Mutating a minibinder against a Hirschia PH domain-containing protein

The target was a PH domain-containing protein from Hirschia, possibly a single domain of it: MPKADMELDRWLKGLTQIIGEVLWRDWDPMDINEDPTSIDVYDPLVPGILRLLLNDAEPSEVADHLWKLEEEDLKLSVSQADTVDAANMLVNETHIYMDEHPQPNTYK

The starting design was a 73-residue minibinder: SEFEKIREEDKRELERKLRSGELSEEMPDVLAYINDVVEEKAREFGLRPDYIRRLLKALRLEYFKVVRELKAQ

Predicted complex (target, then binder):
Amino acid sequence: MPKADMELDRWLKGLTQIIGEVLWRDWDPMDINEDPTSIDVYDPLVPGILRLLLNDAEPSEVADHLWKLEEEDLKLSVSQADTVDAANMLVNETHIYMDEHPQPNTYK
Amino acid sequence: SEFEKIREEDKRELERKLRSGELSEEMPDVLAYINDVVEEKAREFGLRPDYIRRLLKALRLEYFKVVRELKAQ
């Protein structure tokens, strides 16, 4: 891969890891994160959330997305307050990462 | 205990259905099945909310354990 593509790939992997950590650590609507073997169970959901965050989704848009995942993919009924808290954490952690690590030049 | 017997029976049946292909491995399908099983057992045995949550958690963890084992074959 060209060096510019490698740098972007590395940056995206870092962001992907942060999203996955927040989902497992702070969201965890299935209530399974006390079992460390469950650390990767939410990983299939990360790409959709990554897309939203890269497109500057507002916290409410992220919360709406999480709410749909809870209902449709996970078959859960959860409190909206908990979902909003997780969405805010996703946006906040992502903003911290992007401030500290500017997205590599995508013009090349 | 009676709860432990219910839990282990339901875990074993879930594993059997996943390994035989009787139950789809797709997450929405399996989680819906788990919800149905727990609802049925809660009604049949009069499970209180804390036991319902414990049974849900046990079956969800069993699902991910079995799928992980199937992929590692």

All the structures, and every gain, loss or tie described here, were computational estimates rather than measurements.

The first variant combined M27V, P28T and F64L. In the binder's second helix, M27 had rested against target L74 and P28 against target D73, while F64 in the third helix had touched target M30, I32 and V41. This form was predicted to perform far worse than the starting design. No reliable bound arrangement emerged, so the loss could not be traced to any one mutation.

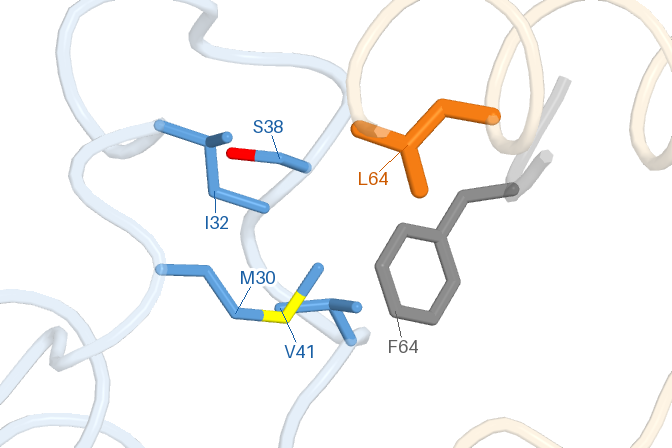
F64L is shown near target M30, I32, S38 and V41, with the old side chain gray, the new one orange and the target's residues blue. Dashes in these pictures mark polar contacts in a single prediction; the text goes by what most predictions agree on, which may be fewer bonds.

F64H changed only the ring that had lain against target M30, I32 and V41. In the prediction, it performed on par with the starting design, which remained the current lead. Histidine still touched target V41, gained S38 and D40, and hydrogen-bonded to D40 and the T37 backbone. These polar contacts may have offset the lost hydrophobic packing on M30 and I32.

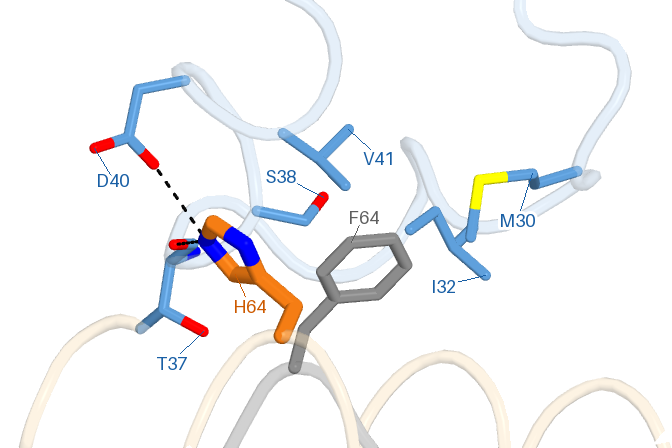
F64H is shown with target M30, I32, T37, S38, D40 and V41.

M27P replaced the methionine beside target L74. The predicted advantage went to the current lead by a wide margin, and the variant could not be placed dependably on the target. Proline lacks methionine's reach and restricts the backbone, either of which could have mattered.

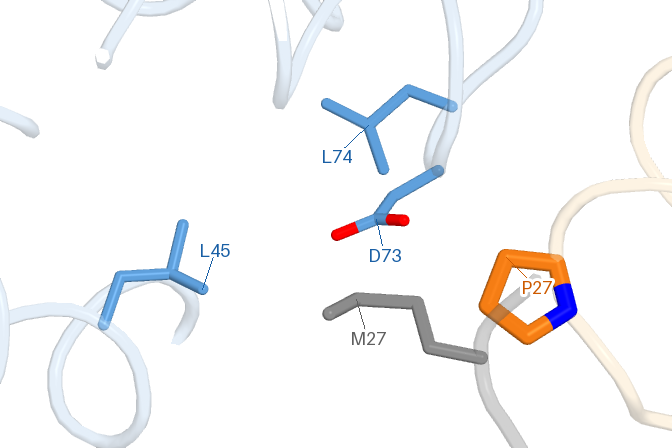
M27P is shown with target L45, D73 and L74.

The next variant joined E25T, F64H and R68K. Binder E25 sat in a loop without lasting target contact, F64 touched the same hydrophobic trio, and R68 in the third helix formed a salt bridge with target D40 and a hydrogen bond to the T37 backbone. Modelled in complex, it was seemingly a stronger binder and became the current lead. H64 hydrogen-bonded to target D40 and the T37 backbone, K68 kept the salt bridge, and T25 made no steady contact. Since F64H alone had been neutral, the gain presumably needed at least one of the other mutations.

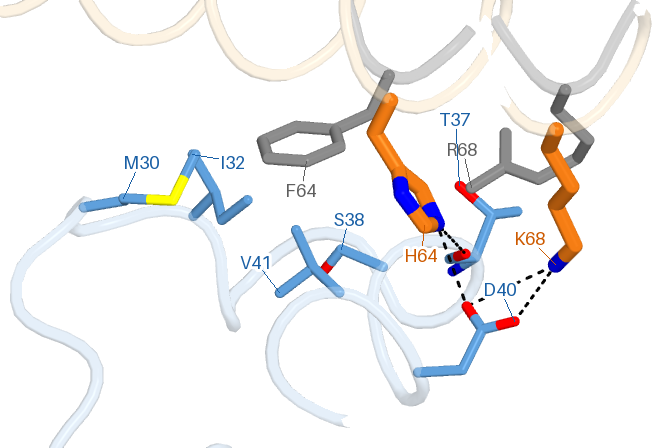
F64H and R68K are shown with target M30, I32, T37, S38, D40 and V41.

M27Y, K57A and K68R came next. In the current lead, M27 touched target L45 and L74, K57 in the third helix formed salt bridges with target D31 and E34, and K68 paired with target D40. This binder was a much weaker predicted hit, with no trustworthy model of the complex. Removing a positive charge beside two acidic residues was one plausible cause, and fitting a rigid ring at position 27 was another.

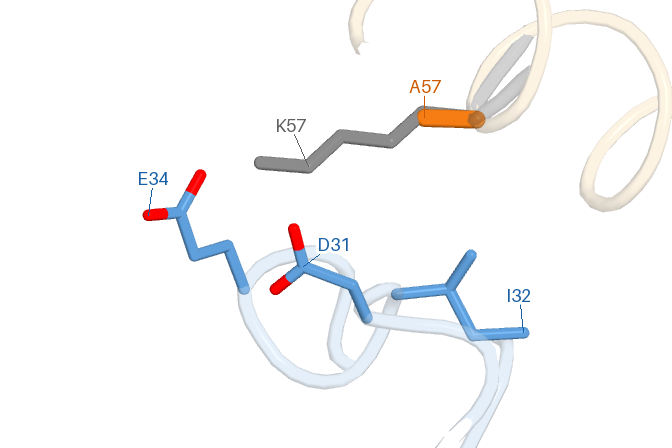
K57A is shown with target D31, I32 and E34, with the variant laid onto the earlier design's pose.

P28K, N35Q and L61N altered both contacting helices. Binder P28 had touched target D73, N35 had hydrogen-bonded to the target K75 backbone, and L61 had lain against target I32 and D35. Predicted association was strongly disfavored relative to the current lead. The binding geometry was too uncertain to interpret, although a small polar asparagine would be expected to cover I32 poorly.

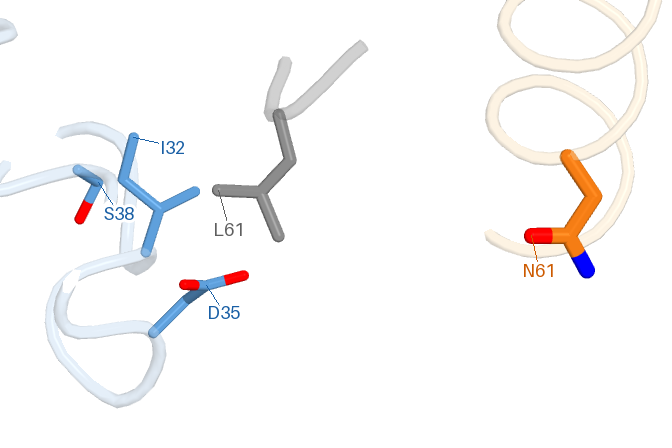
L61N is shown with target I32, D35 and S38, with the variant superimposed on the earlier design's pose.

Another variant carried L31E, A32N and L61V. In the second helix, L31 had contacted target M30 and L74, and A32 target K75, while L61 had met target I32 and D35. This form was computed to perform far worse than the current lead. Again no convincing complex resulted. A charged glutamate between two hydrophobic side chains was a likely liability, but its effect was not isolated.

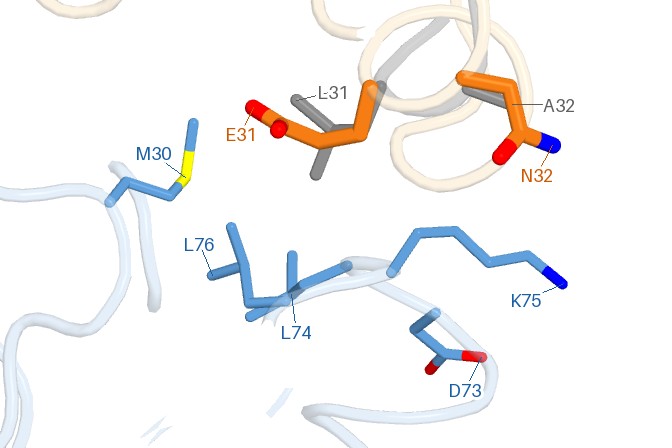
L31E and A32N are shown with target M30, D73, L74, K75 and L76.

L47F and R48S, in a binder loop, were tried with Y63W in the third helix. None of the original residues had touched the target consistently. The variant performed better than the current lead in the prediction, and all three mutations were kept. The loop residues still made no steady contact, but W63 reached target M30 and V41. Its larger ring may have extended the hydrophobic interface, though the loop mutations could also have contributed.

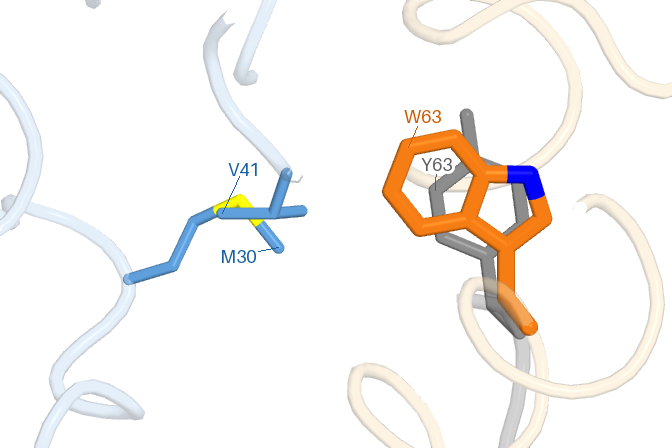
Y63W is shown with target M30 and V41.

M27P was then tried on this background, where methionine touched target L45 and L74. The computed comparison heavily favored the current lead. Proline only grazed target D73, and binder A32 lost contact with target K75. The short ring apparently left the two leucines uncovered and loosened the neighboring part of the helix from the target.

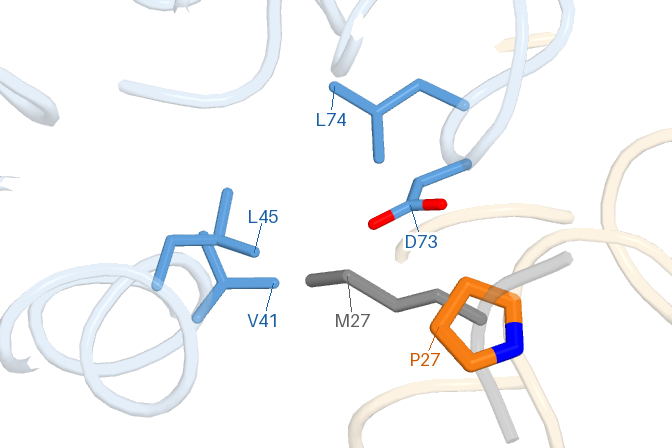
M27P is shown with target V41, L45, D73 and L74.

L31F, K57H and L61Q replaced the leucine against target M30 and L74, the lysine paired with target D31 and E34, and the leucine against target I32 and D35. The modelled variant appeared to be a far weaker binder. F31 kept both partners and added target K75, and Q61 still touched I32 while hydrogen-bonding to D35. H57, however, only brushed target D31 and I32. Histidine is shorter than lysine and mostly uncharged, so the missing salt bridges may have outweighed the new contacts.

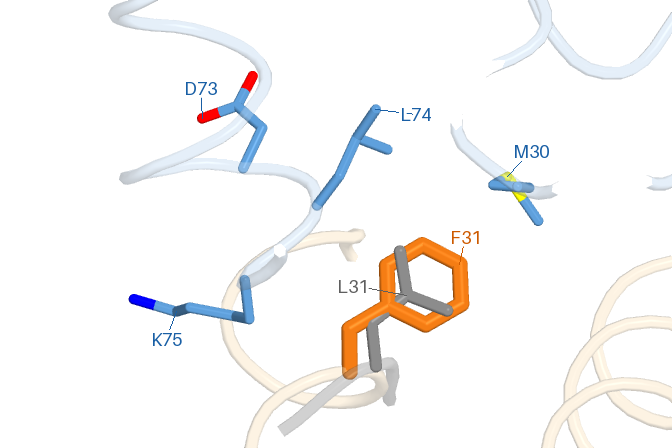
L31F is shown with target M30, D73, L74 and K75.

L31V shortened the side chain that spanned target M30 and L74. This binder was predicted to be a much weaker hit than the current lead. Valine retained L74 but lost M30, and binder N35 lost its hydrogen bond to the target K75 backbone. Hydrophobicity alone was evidently insufficient, and leucine's length and shape probably helped seat the second helix.

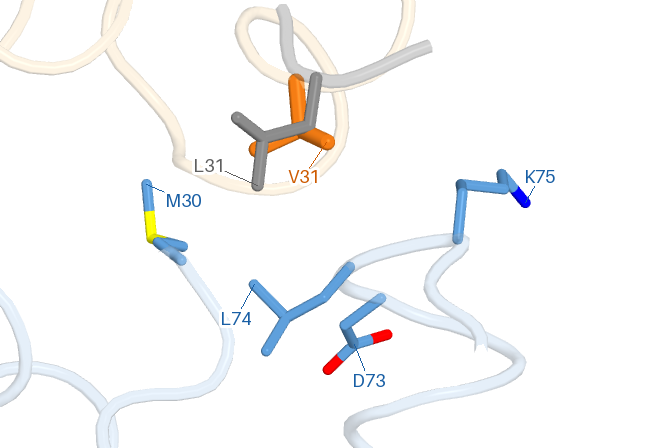
L31V is shown with target M30, D73, L74 and K75.

R60K exchanged one positive residue for another in the third helix, where arginine had touched target M30 and hydrogen-bonded to its backbone. Modelled association was far less favorable than for the current lead. Lysine contacted target M30 and I32 but made no such bond, and binder M27, L31 and A32 lost contact with target L74, M30 and K75, respectively. Arginine's longer reach and multiple hydrogen-bond donors seemed to provide an anchor that charge alone could not.

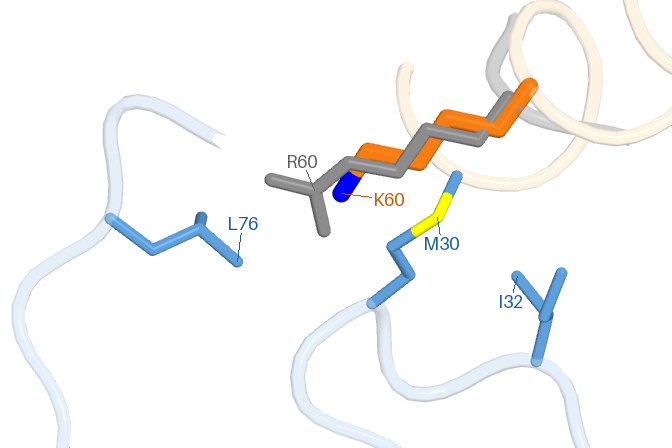
R60K is shown with target M30, I32 and L76.

V30A trimmed a residue in the binder's second helix that had no persistent target contact. This form was predicted to perform better than the current lead and replaced it. Alanine made no steady contact either, so the interface offered no explanation. Its greater preference for helices might have helped.

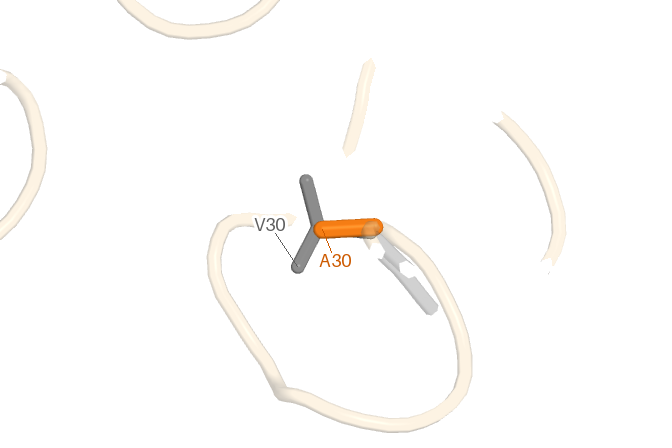
V30A is shown, with no target residue close enough to be drawn.

R60Y, L61K and W63Y all fell in the third helix. R60 had touched target M30 and I32 and bonded to the M30 backbone, L61 had contacted target I32 and D35, and W63 had rested on target M30. By computation, the variant performed far worse than the current lead. Y60 lacked the backbone bond, and Y63 had no stable contact. New salt bridges, from binder K61 to target D35 and binder R53 to target D31, apparently could not compensate for the weaker hold on M30.

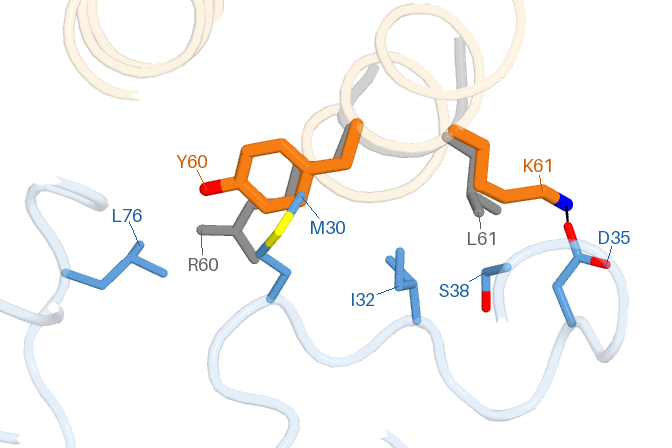
R60Y and L61K are shown with target M30, I32, D35, S38 and L76.

A32V and L61F enlarged the alanine beside target K75 and the leucine against target I32 and D35. The current lead held a large predicted advantage. V32 still touched K75, but F61 kept only D35, and binder K68 no longer packed against target D40. Losing I32 or crowding the interface could have been responsible, and the two mutations were not separated.

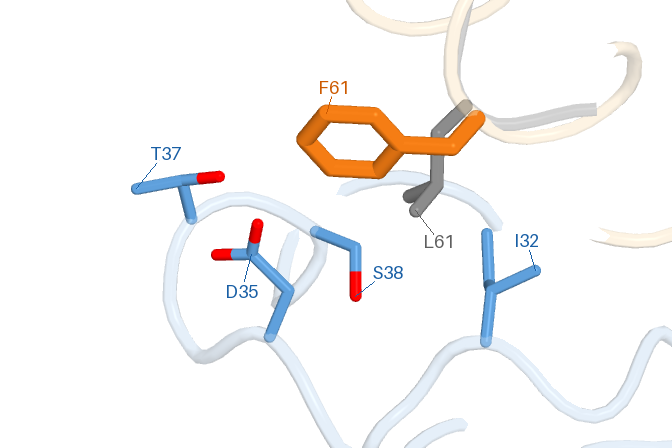
L61F is shown with target I32, D35, T37 and S38.

R60V and W63L shrank two side chains that had touched target M30, including the arginine that also met I32 and bonded to the M30 backbone. In the model, this variant seemed a far weaker binder. It yielded no credible bound structure. Valine cannot supply a side-chain hydrogen bond, so the outcome was consistent with the earlier replacements of R60, though W63L may have added to the loss.

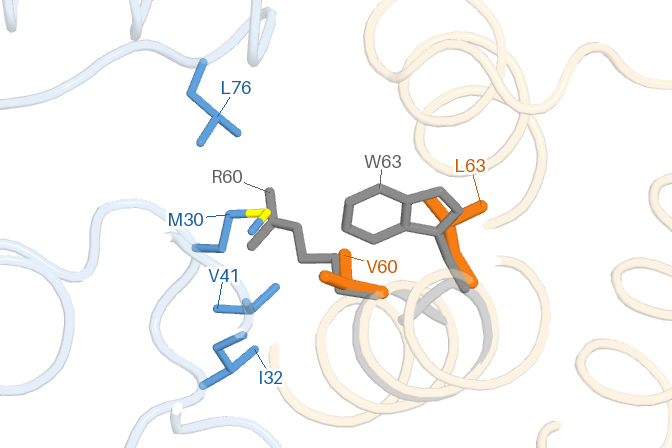
R60V and W63L are shown with target M30, I32, V41 and L76.

M27P was tried again, now alongside A30, removing the methionine that lay against target L45 and L74. The result was a weaker predicted hit than the current lead. Proline again scarcely reached target D73, while binder L31 lost target M30 and binder A32 lost target K75. The penalty was milder than before, but its recurrence on three backgrounds suggested a consistently poor fit for proline.

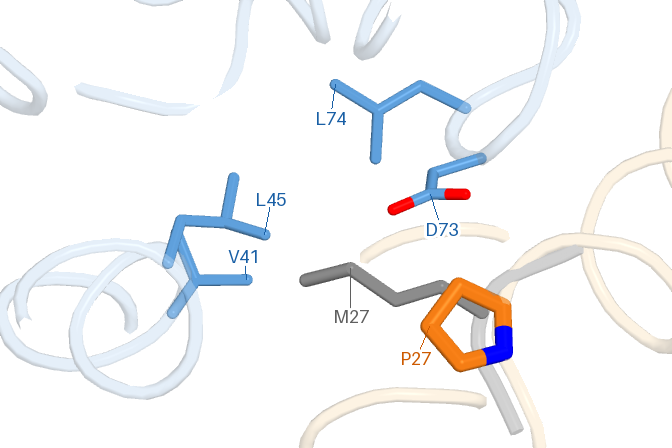
M27P is shown with target V41, L45, D73 and L74.

A32G and K71A changed the alanine against target K75 and a third-helix lysine with no regular target contact. Predicted association was favored over the current lead, and both mutations were kept. G32 only skimmed K75, and A71 made no steady contact. Glycine may have given the target lysine more room, but the contacts did not explain the gain or show which mutation produced it.

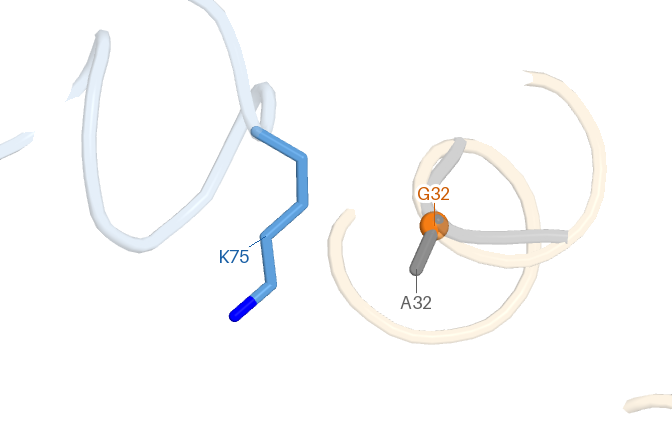
A32G is shown with target K75.

This variant was the best overall, carrying E25T, V30A, A32G, L47F, R48S, Y63W, F64H, R68K and K71A. It was predicted to bind far better than the starting design, with a confidently modelled interface.

Its sequence was: SEFEKIREEDKRELERKLRSGELSTEMPDALGYINDVVEEKAREFGFSPDYIRRLLKALRLEWHKVVKELAAQ

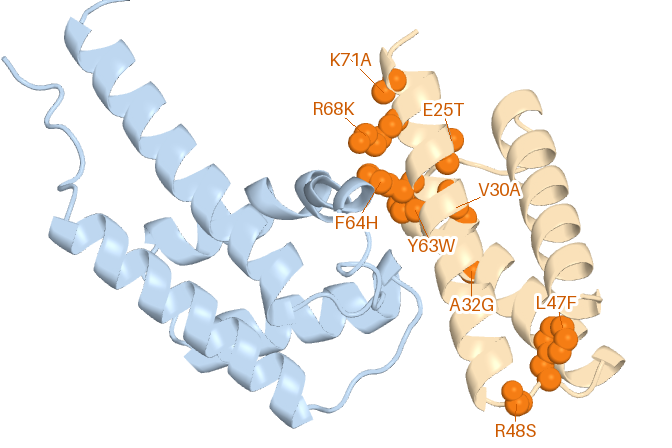
The whole final complex is shown with the target pale blue, the binder pale orange and the side chains that differ from the start as orange spheres.

The predictions favored a binder that covered the target's hydrophobic M30, I32, V41, L45 and L74 while pairing with the acidic residues around them. Single mutations gave the firmest evidence, supporting a long, flexible methionine at binder position 27, leucine at 31 to span target M30 and L74, and arginine at 60 to bond to the target M30 backbone.

With less certainty, since the evidence came mostly from combined mutations, they favored leucine at binder position 61 against target I32, tryptophan at 63 against target M30, and a very small residue at 32. Lysine at 57 suited target D31 and E34, while histidine at 64 and lysine at 68 suited target D40. Binder P28 and N35 kept their contacts with target D73 and the K75 backbone. The changes to avoid, according to the predictions, were proline at 27, a shorter side chain at 31, loss of the arginine at 60 even to lysine, and probably loss of the positive charge at 57.